The target is the copper chaperone CopZ from Bacteroidota.

Target sequence: MKTLQFTTNINCNCCVAAVKPLLDKESRIQKWHVATGEPQKTLTIETEELNTSDIQSLVGRAGFNAQPR

Starting nanobody, numbered sequentially along the chain: QVQLQESGGGLVQAGGSLRLSCAASGRTEDIHIMGWFRQAPGKEREFVAAISVIDGETKYVDSVKGRFTISRDNSKNTVYLEMNSLKPEDTAVYYCGARDFGGINWERASDYDYWGQGTQVTVSS

Predicted structure:
Amino acid sequence: MKTLQFTTNINCNCCVAAVKPLLDKESRIQKWHVATGEPQKTLTIETEELNTSDIQSLVGRAGFNAQPR
Amino acid sequence: QVQLQESGGGLVQAGGSLRLSCAASGRTEDIHIMGWFRQAPGKEREFVAAISVIDGETKYVDSVKGRFTISRDNSKNTVYLEMNSLKPEDTAVYYCGARDFGGINWERASDYDYWGQGTQVTVSS
Repeated sequence: MKTLQFTTNINCNCCVAAVKPLLDKESRIQKWHVATGEPQKTLTIETEELNTSDIQSLVGRAGFNAQPR
Repeated sequence: QVQLQESGGGLVQAGGSLRLSCAASGRTEDIHIMGWFRQAPGKEREFVAAISVIDGETKYVDSVKGRFTISRDNSKNTVYLEMNSLKPEDTAVYYCGARDFGGINWERASDYDYWGQGTQVTVSS
């Protein structure tokens, strides 16, 4: 199990609700969290198999941006 | 840190109803899922129901489907468990749990980061 973290522009509850289905649909993501109360809007991903570019692509399909930390 | 406070437990006759509440306080903005577990004497803590505080998605153990309803208030700080058609086998200490992360395995108690102290529900025949 590895933890990946990203600075994102997922900046509101509606934005989190928009990415949730895409993150939940990806079975290789075990846990995810978006810290919307912080300036960086950190997305945290726990996964065994996925890498940072996989997550960037997935978040990009939802219309948001993720930059690895 | 997050504190969880359960309330609403009690003694009720079979076929009756109870509504449990779980109020979250502290740094609640990080919570993504809240749920209810129960533990009967001599048994392991078992999953009952959970709700996403992000979009209201719910999950239930099969034995309570159609009888129990989990819901949340508009502030997303309080979660309820409406228990109808109660049976003696529902007798247990009910615990509210919260986890910071979304994802899978909502029924896994080890994935929950915060717990209340529990409230007793007793269903008499």

Every structure and outcome here is a computed prediction, not a laboratory measurement.

## Position 54

For the variant with phenylalanine in place of the binder's Ile54, predicted binding strength grows. In CDR2, isoleucine rests against the target's helical residues Val16, Ala17 and Lys20. Phenylalanine keeps Val16 and Ala17, leaves Lys20 and reaches Asn13 and Trp32, so its broad, nonpolar ring probably covers this patch better. This variant becomes the reference, the design on which further mutations are made.

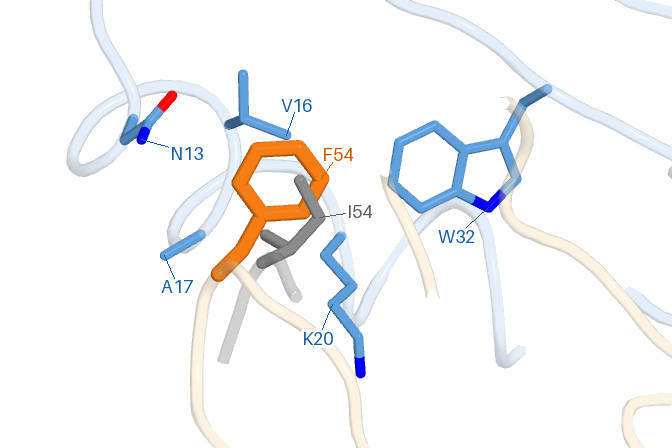
Phenylalanine (orange) in place of Ile54 (gray), with target Asn13, Val16, Ala17, Lys20 and Trp32 (blue). Throughout, dashed lines are the polar contacts of just the one model drawn; a bond that most other predictions lack is treated as absent in the text.

## Positions 101 and 103

For this binder, leucine in place of both Phe101 and Gly103 is predicted to hinder binding greatly. In the reference's CDR3, Phe101 lies against target Lys31, while Gly103 grazes target Asp24, Gln30 and Trp32. The variant yields no reliable complex, and the two mutations' effects cannot be separated.

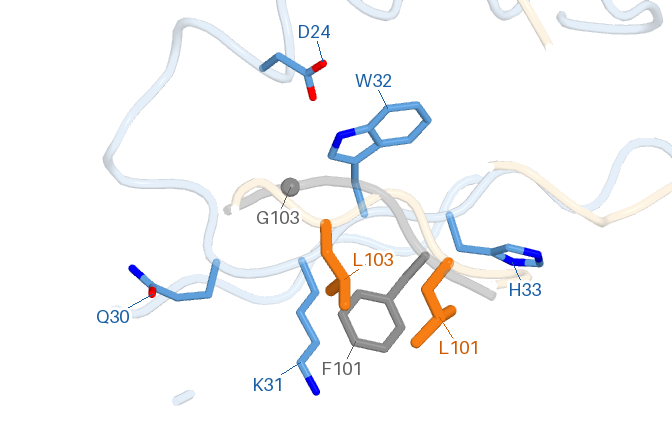
Leucines in place of Phe101 and Gly103, near target Asp24, Gln30, Lys31 and Trp32.

## Positions 30 and 104

When the reference takes serine in place of Asp30 and arginine in place of Ile104, modelled binding improves. Serine only brushes target His33, where aspartate packed. Isoleucine's packing and backbone hydrogen bond with target Gln30 give way to arginine's contact with target Ser27 and hydrogen bond to the Asp24 backbone. A long hydrogen-bond donor may suit this polar region, though neither mutation can be credited alone. Both enter the reference.

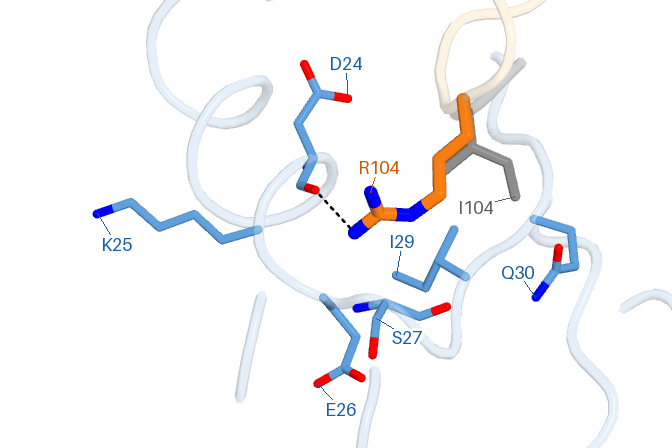
Arginine in place of Ile104, near target Asp24, Glu26, Ser27 and Gln30.

## Position 101

With tyrosine in place of Phe101, predicted binding strength persists. Tyrosine keeps the contact with target Lys31 and adds Trp32 and His33, while the binder's Phe54 loses touch with Trp32. This strand seems to tolerate the added hydroxyl without rewarding it, and the reference keeps phenylalanine.

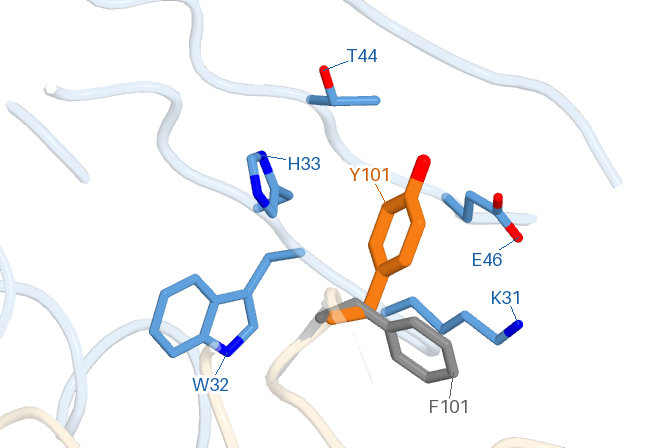
Tyrosine in place of Phe101, near target Lys31, Trp32 and His33.

## Positions 54 and 103

Leucine in place of Phe54, together with arginine in place of Gly103, is expected to hinder binding severely. No dependable bound structure emerges. The variant both removes the ring from the target helix and adds bulk near target Asp24, Gln30 and Trp32, and either could contribute.

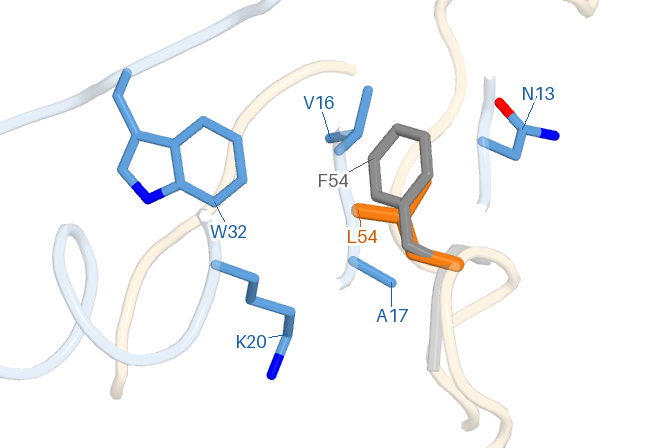
Leucine in place of Phe54, near target Asn13, Val16 and Ala17.

## Position 32

When serine is introduced in place of the binder's His32, computed binding is essentially unchanged. This CDR1 histidine lies against target Trp32 and His33 and hydrogen-bonds to His33 and the Val34 backbone, whereas serine scarcely reaches His33. Shifts elsewhere, including a contact between binder Phe101 and target Thr44, may compensate. The reference keeps histidine.

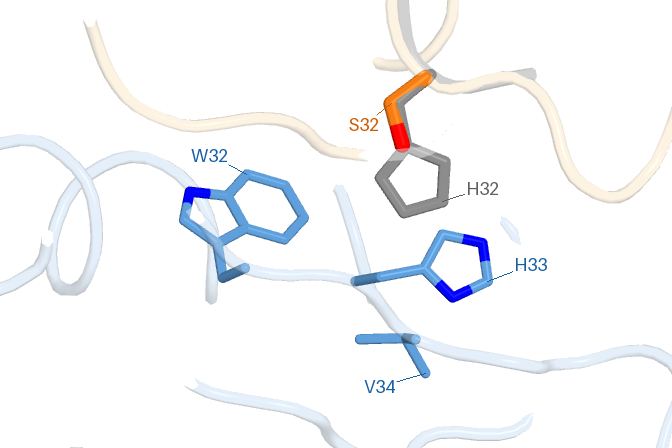
Serine in place of binder His32, near target Trp32, His33 and Val34.

## Position 101

For the variant with tryptophan in place of Phe101, predicted binding strength shrinks. The larger ring extends beyond target Lys31 to Trp32, His33 and Thr44. These contacts do not explain the loss: touching more of the target need not mean fitting it better.

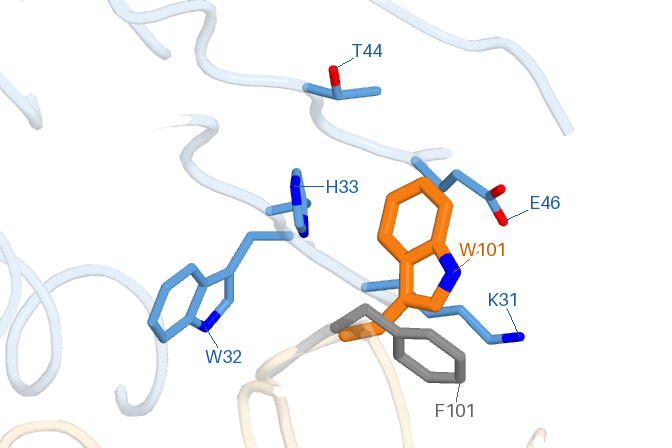
Tryptophan in place of Phe101, near target Lys31, Trp32, His33 and Thr44.

## Position 101

For this binder, proline in place of Phe101 greatly hinders modelled binding, leaving no trustworthy complex. Proline removes the aromatic ring beside target Lys31. It also restricts the backbone, which may disturb the hydrogen bond between the binder's neighboring Gly102 and the backbone of target Trp32.

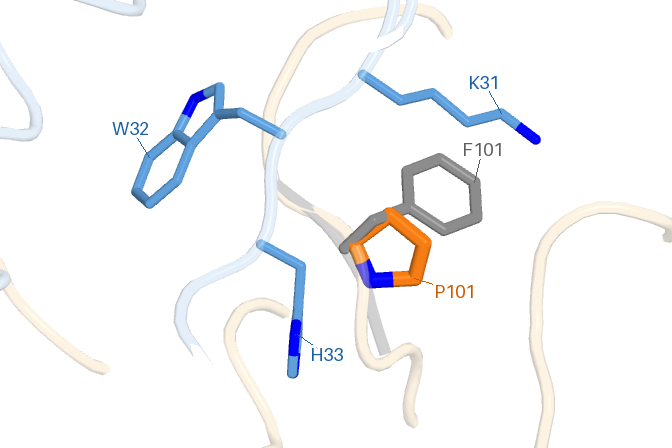
Proline in place of Phe101, near target Lys31, Trp32 and His33.

## Positions 32 and 103

When the reference receives glutamine in place of His32 and histidine in place of Gly103, predicted binding is sharply weakened, and the binder cannot be placed reliably. Since serine is tolerated at binder position 32, crowding at 103 is the likelier cause, although this pair cannot establish that.

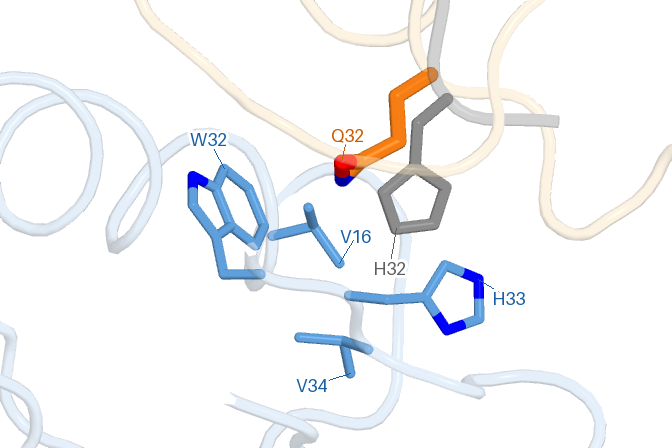
Glutamine in place of binder His32, near target Trp32, His33 and Val34.

## Position 54

With tyrosine in place of Phe54, computed binding strength shrinks markedly. The ring still meets target Asn13, Val16 and Ala17 but leaves Trp32, and binder His32 loses its hydrogen bond to target Val34. These modest changes hardly account for so large a drop. Perhaps the hydroxyl is costly to bury against a largely nonpolar patch.

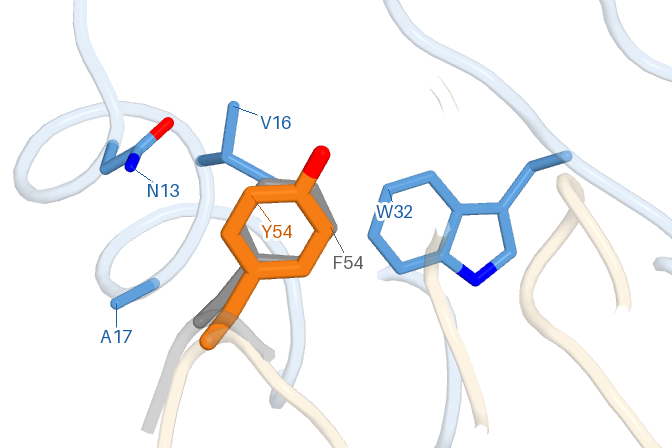
Tyrosine in place of Phe54, near target Asn13, Val16, Ala17 and Trp32.

## Positions 55 and 104

Tyrosine in place of Asp55, combined with valine in place of Arg104, is predicted to hinder binding badly, and no credible complex results. Tyrosine cannot reproduce aspartate's salt bridge to target Lys20, and valine lacks arginine's reach toward target Asp24 and Ser27. Either loss could matter.

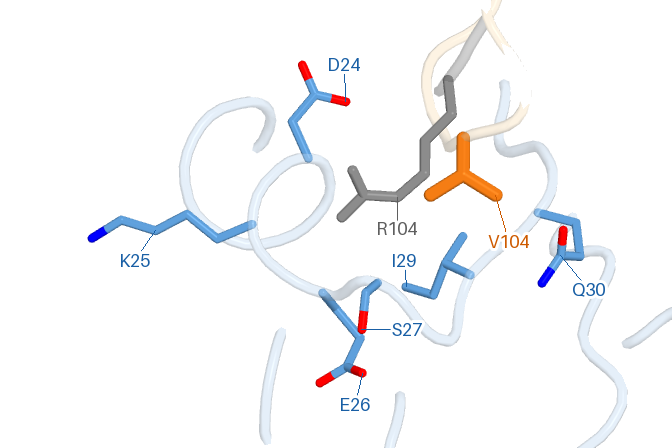
Valine in place of Arg104, near target Asp24, Glu26 and Ser27.

## Position 30

When leucine is introduced in place of Ser30, modelled binding stays much the same. Both residues only skim target His33, which suggests that this side chain contributes little. Serine remains in the reference.

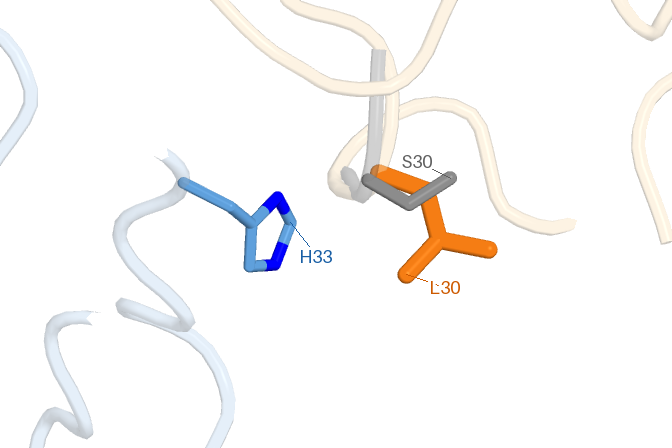
Leucine in place of binder Ser30, near target His33.

## Position 54

For the variant with only leucine in place of Phe54, predicted binding strength declines. Leucine retains target Val16 and Trp32 and picks up Lys20, but gives up Asn13 and Ala17. Like isoleucine, it is nonpolar yet apparently fits the helix less well than a flat ring. The loss is milder than when arginine at 103 accompanies it, implicating that arginine too.

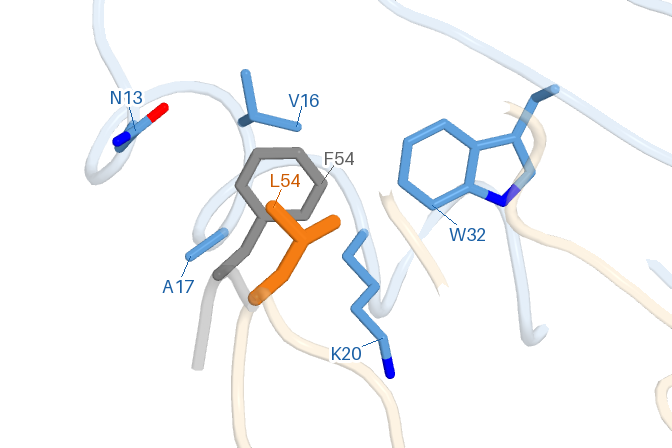
Leucine in place of Phe54, near target Val16, Lys20 and Trp32.

## Position 103

For this binder, isoleucine in place of Gly103 is expected to hinder binding greatly, with no reliable bound arrangement. Glycine makes only glancing contact with target Asp24, Gln30 and Trp32, yet this single mutation shows that it matters. There is probably no room for a bulky side chain, or the loop needs glycine's backbone freedom. Either reading fits the paired mutations involving this position.

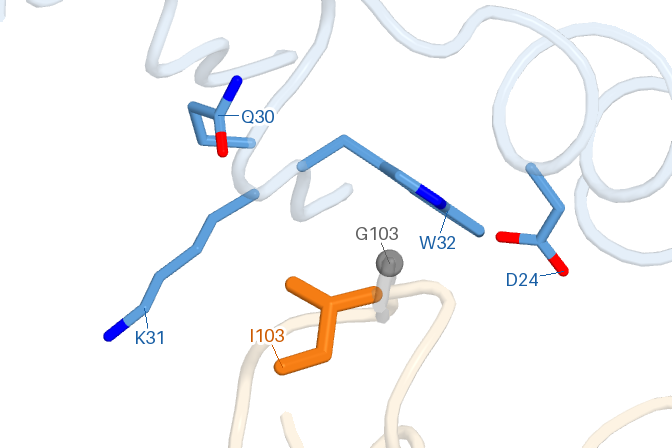
Isoleucine in place of Gly103, near target Asp24, Gln30 and Trp32.

## Position 111

When glutamate is introduced in place of Asp111, predicted binding is improved. In the reference, aspartate hardly reaches target Lys31. Glutamate forms a salt bridge with it, plausibly because it carries the same charge one carbon farther out.

Elsewhere, binder Ser30 takes over from Asp100 in making a backbone hydrogen bond to target His33. Binder His32 and Phe101 gain packing against target Val34 and Thr44, respectively, while Phe54 leaves target Trp32. This variant becomes the reference.

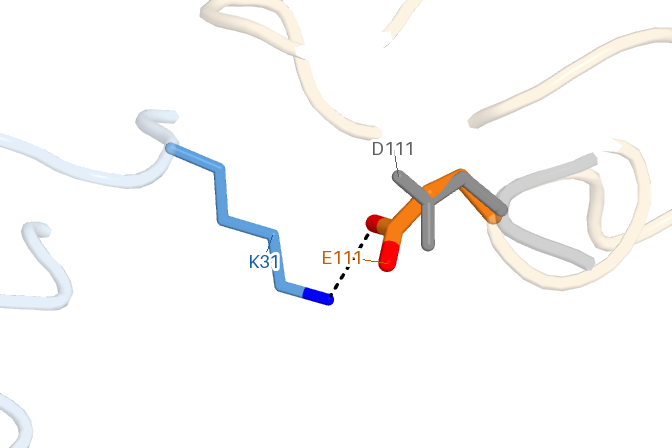
Glutamate in place of Asp111, near target Lys31.

## Position 55

With serine in place of Asp55, computed binding strength falls steeply, and no convincing complex emerges. Aspartate both lies against target Lys20 and pairs with its positive charge. Neutral serine cannot form that salt bridge, which likely explains the loss and could also account for the earlier result with tyrosine here.

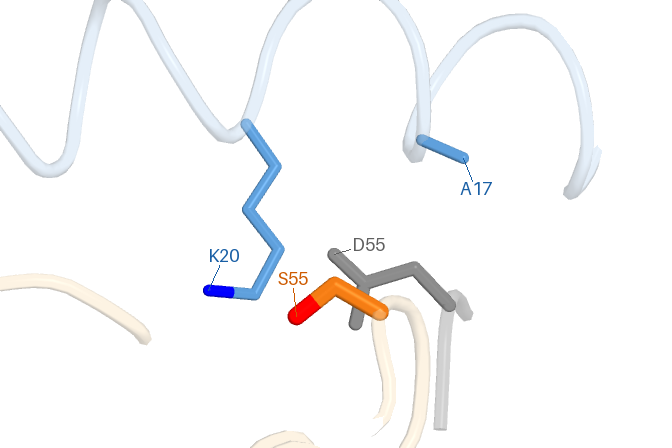
Serine in place of Asp55, near target Ala17 and Lys20.

## Position 54

Arginine in place of Phe54 is predicted to hinder binding severely, leaving the binder's placement uncertain. The ring against target Asn13, Val16 and Ala17 gives way to a flexible, positively charged chain, which probably suits neither the nonpolar surface nor the target's nearby Lys20.

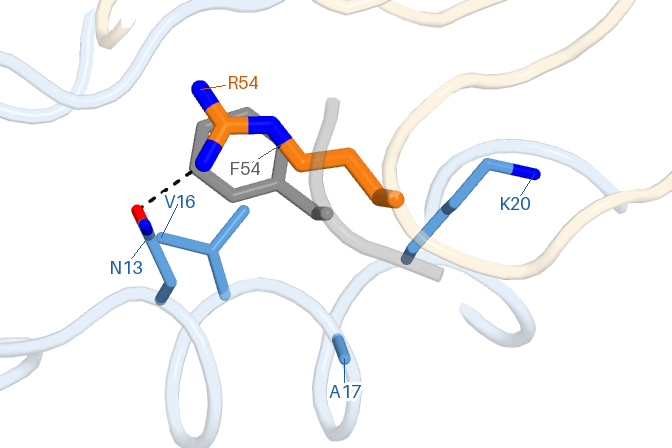
Arginine in place of Phe54, near target Asn13, Val16, Ala17 and Lys20.

## The resulting design

The best design carries serine in place of Asp30, phenylalanine in place of Ile54, arginine in place of Ile104 and glutamate in place of Asp111. Its interface is modelled with confidence, and it is predicted to bind far better than the starting nanobody.

Final sequence: QVQLQESGGGLVQAGGSLRLSCAASGRTESIHIMGWFRQAPGKEREFVAAISVFDGETKYVDSVKGRFTISRDNSKNTVYLEMNSLKPEDTAVYYCGARDFGGRNWERASEYDYWGQGTQVTVSS

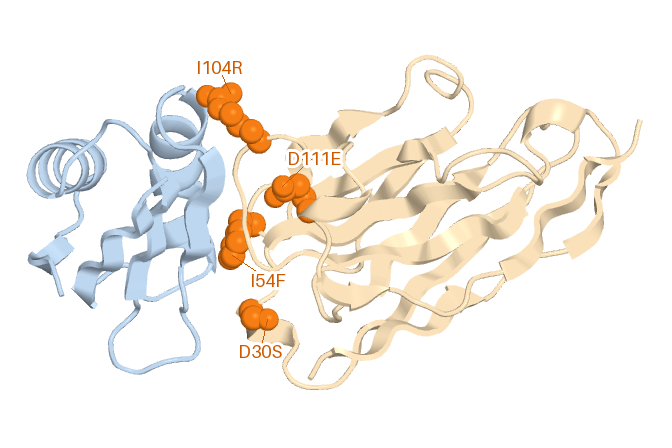
The final complex, with the target pale blue, the binder pale orange and the mutated side chains as orange spheres.

Against the CopZ helix, the predictions favor phenylalanine at binder position 54, ahead of aliphatic side chains and far ahead of tyrosine or arginine. They also favor keeping the acidic Asp55, which joins binder Glu57 in pairing with target Lys20.

Along the target strand from Gln30 to Val34, they favor a single aromatic ring at binder position 101, either phenylalanine or tyrosine, followed by Gly102 bonding backbone to backbone with target Trp32, and glycine at 103. Position 111 benefits from an acid long enough to reach target Lys31. Binder Arg104 hydrogen-bonds to the target backbone at Asp24, Glu26 and Gln30, though its contribution is never isolated. Binder positions 30 and 32 appear more forgiving.

The predictions argue against bulk at 103, proline or tryptophan at 101, polar or charged groups at 54, and removing the negative charge at 55.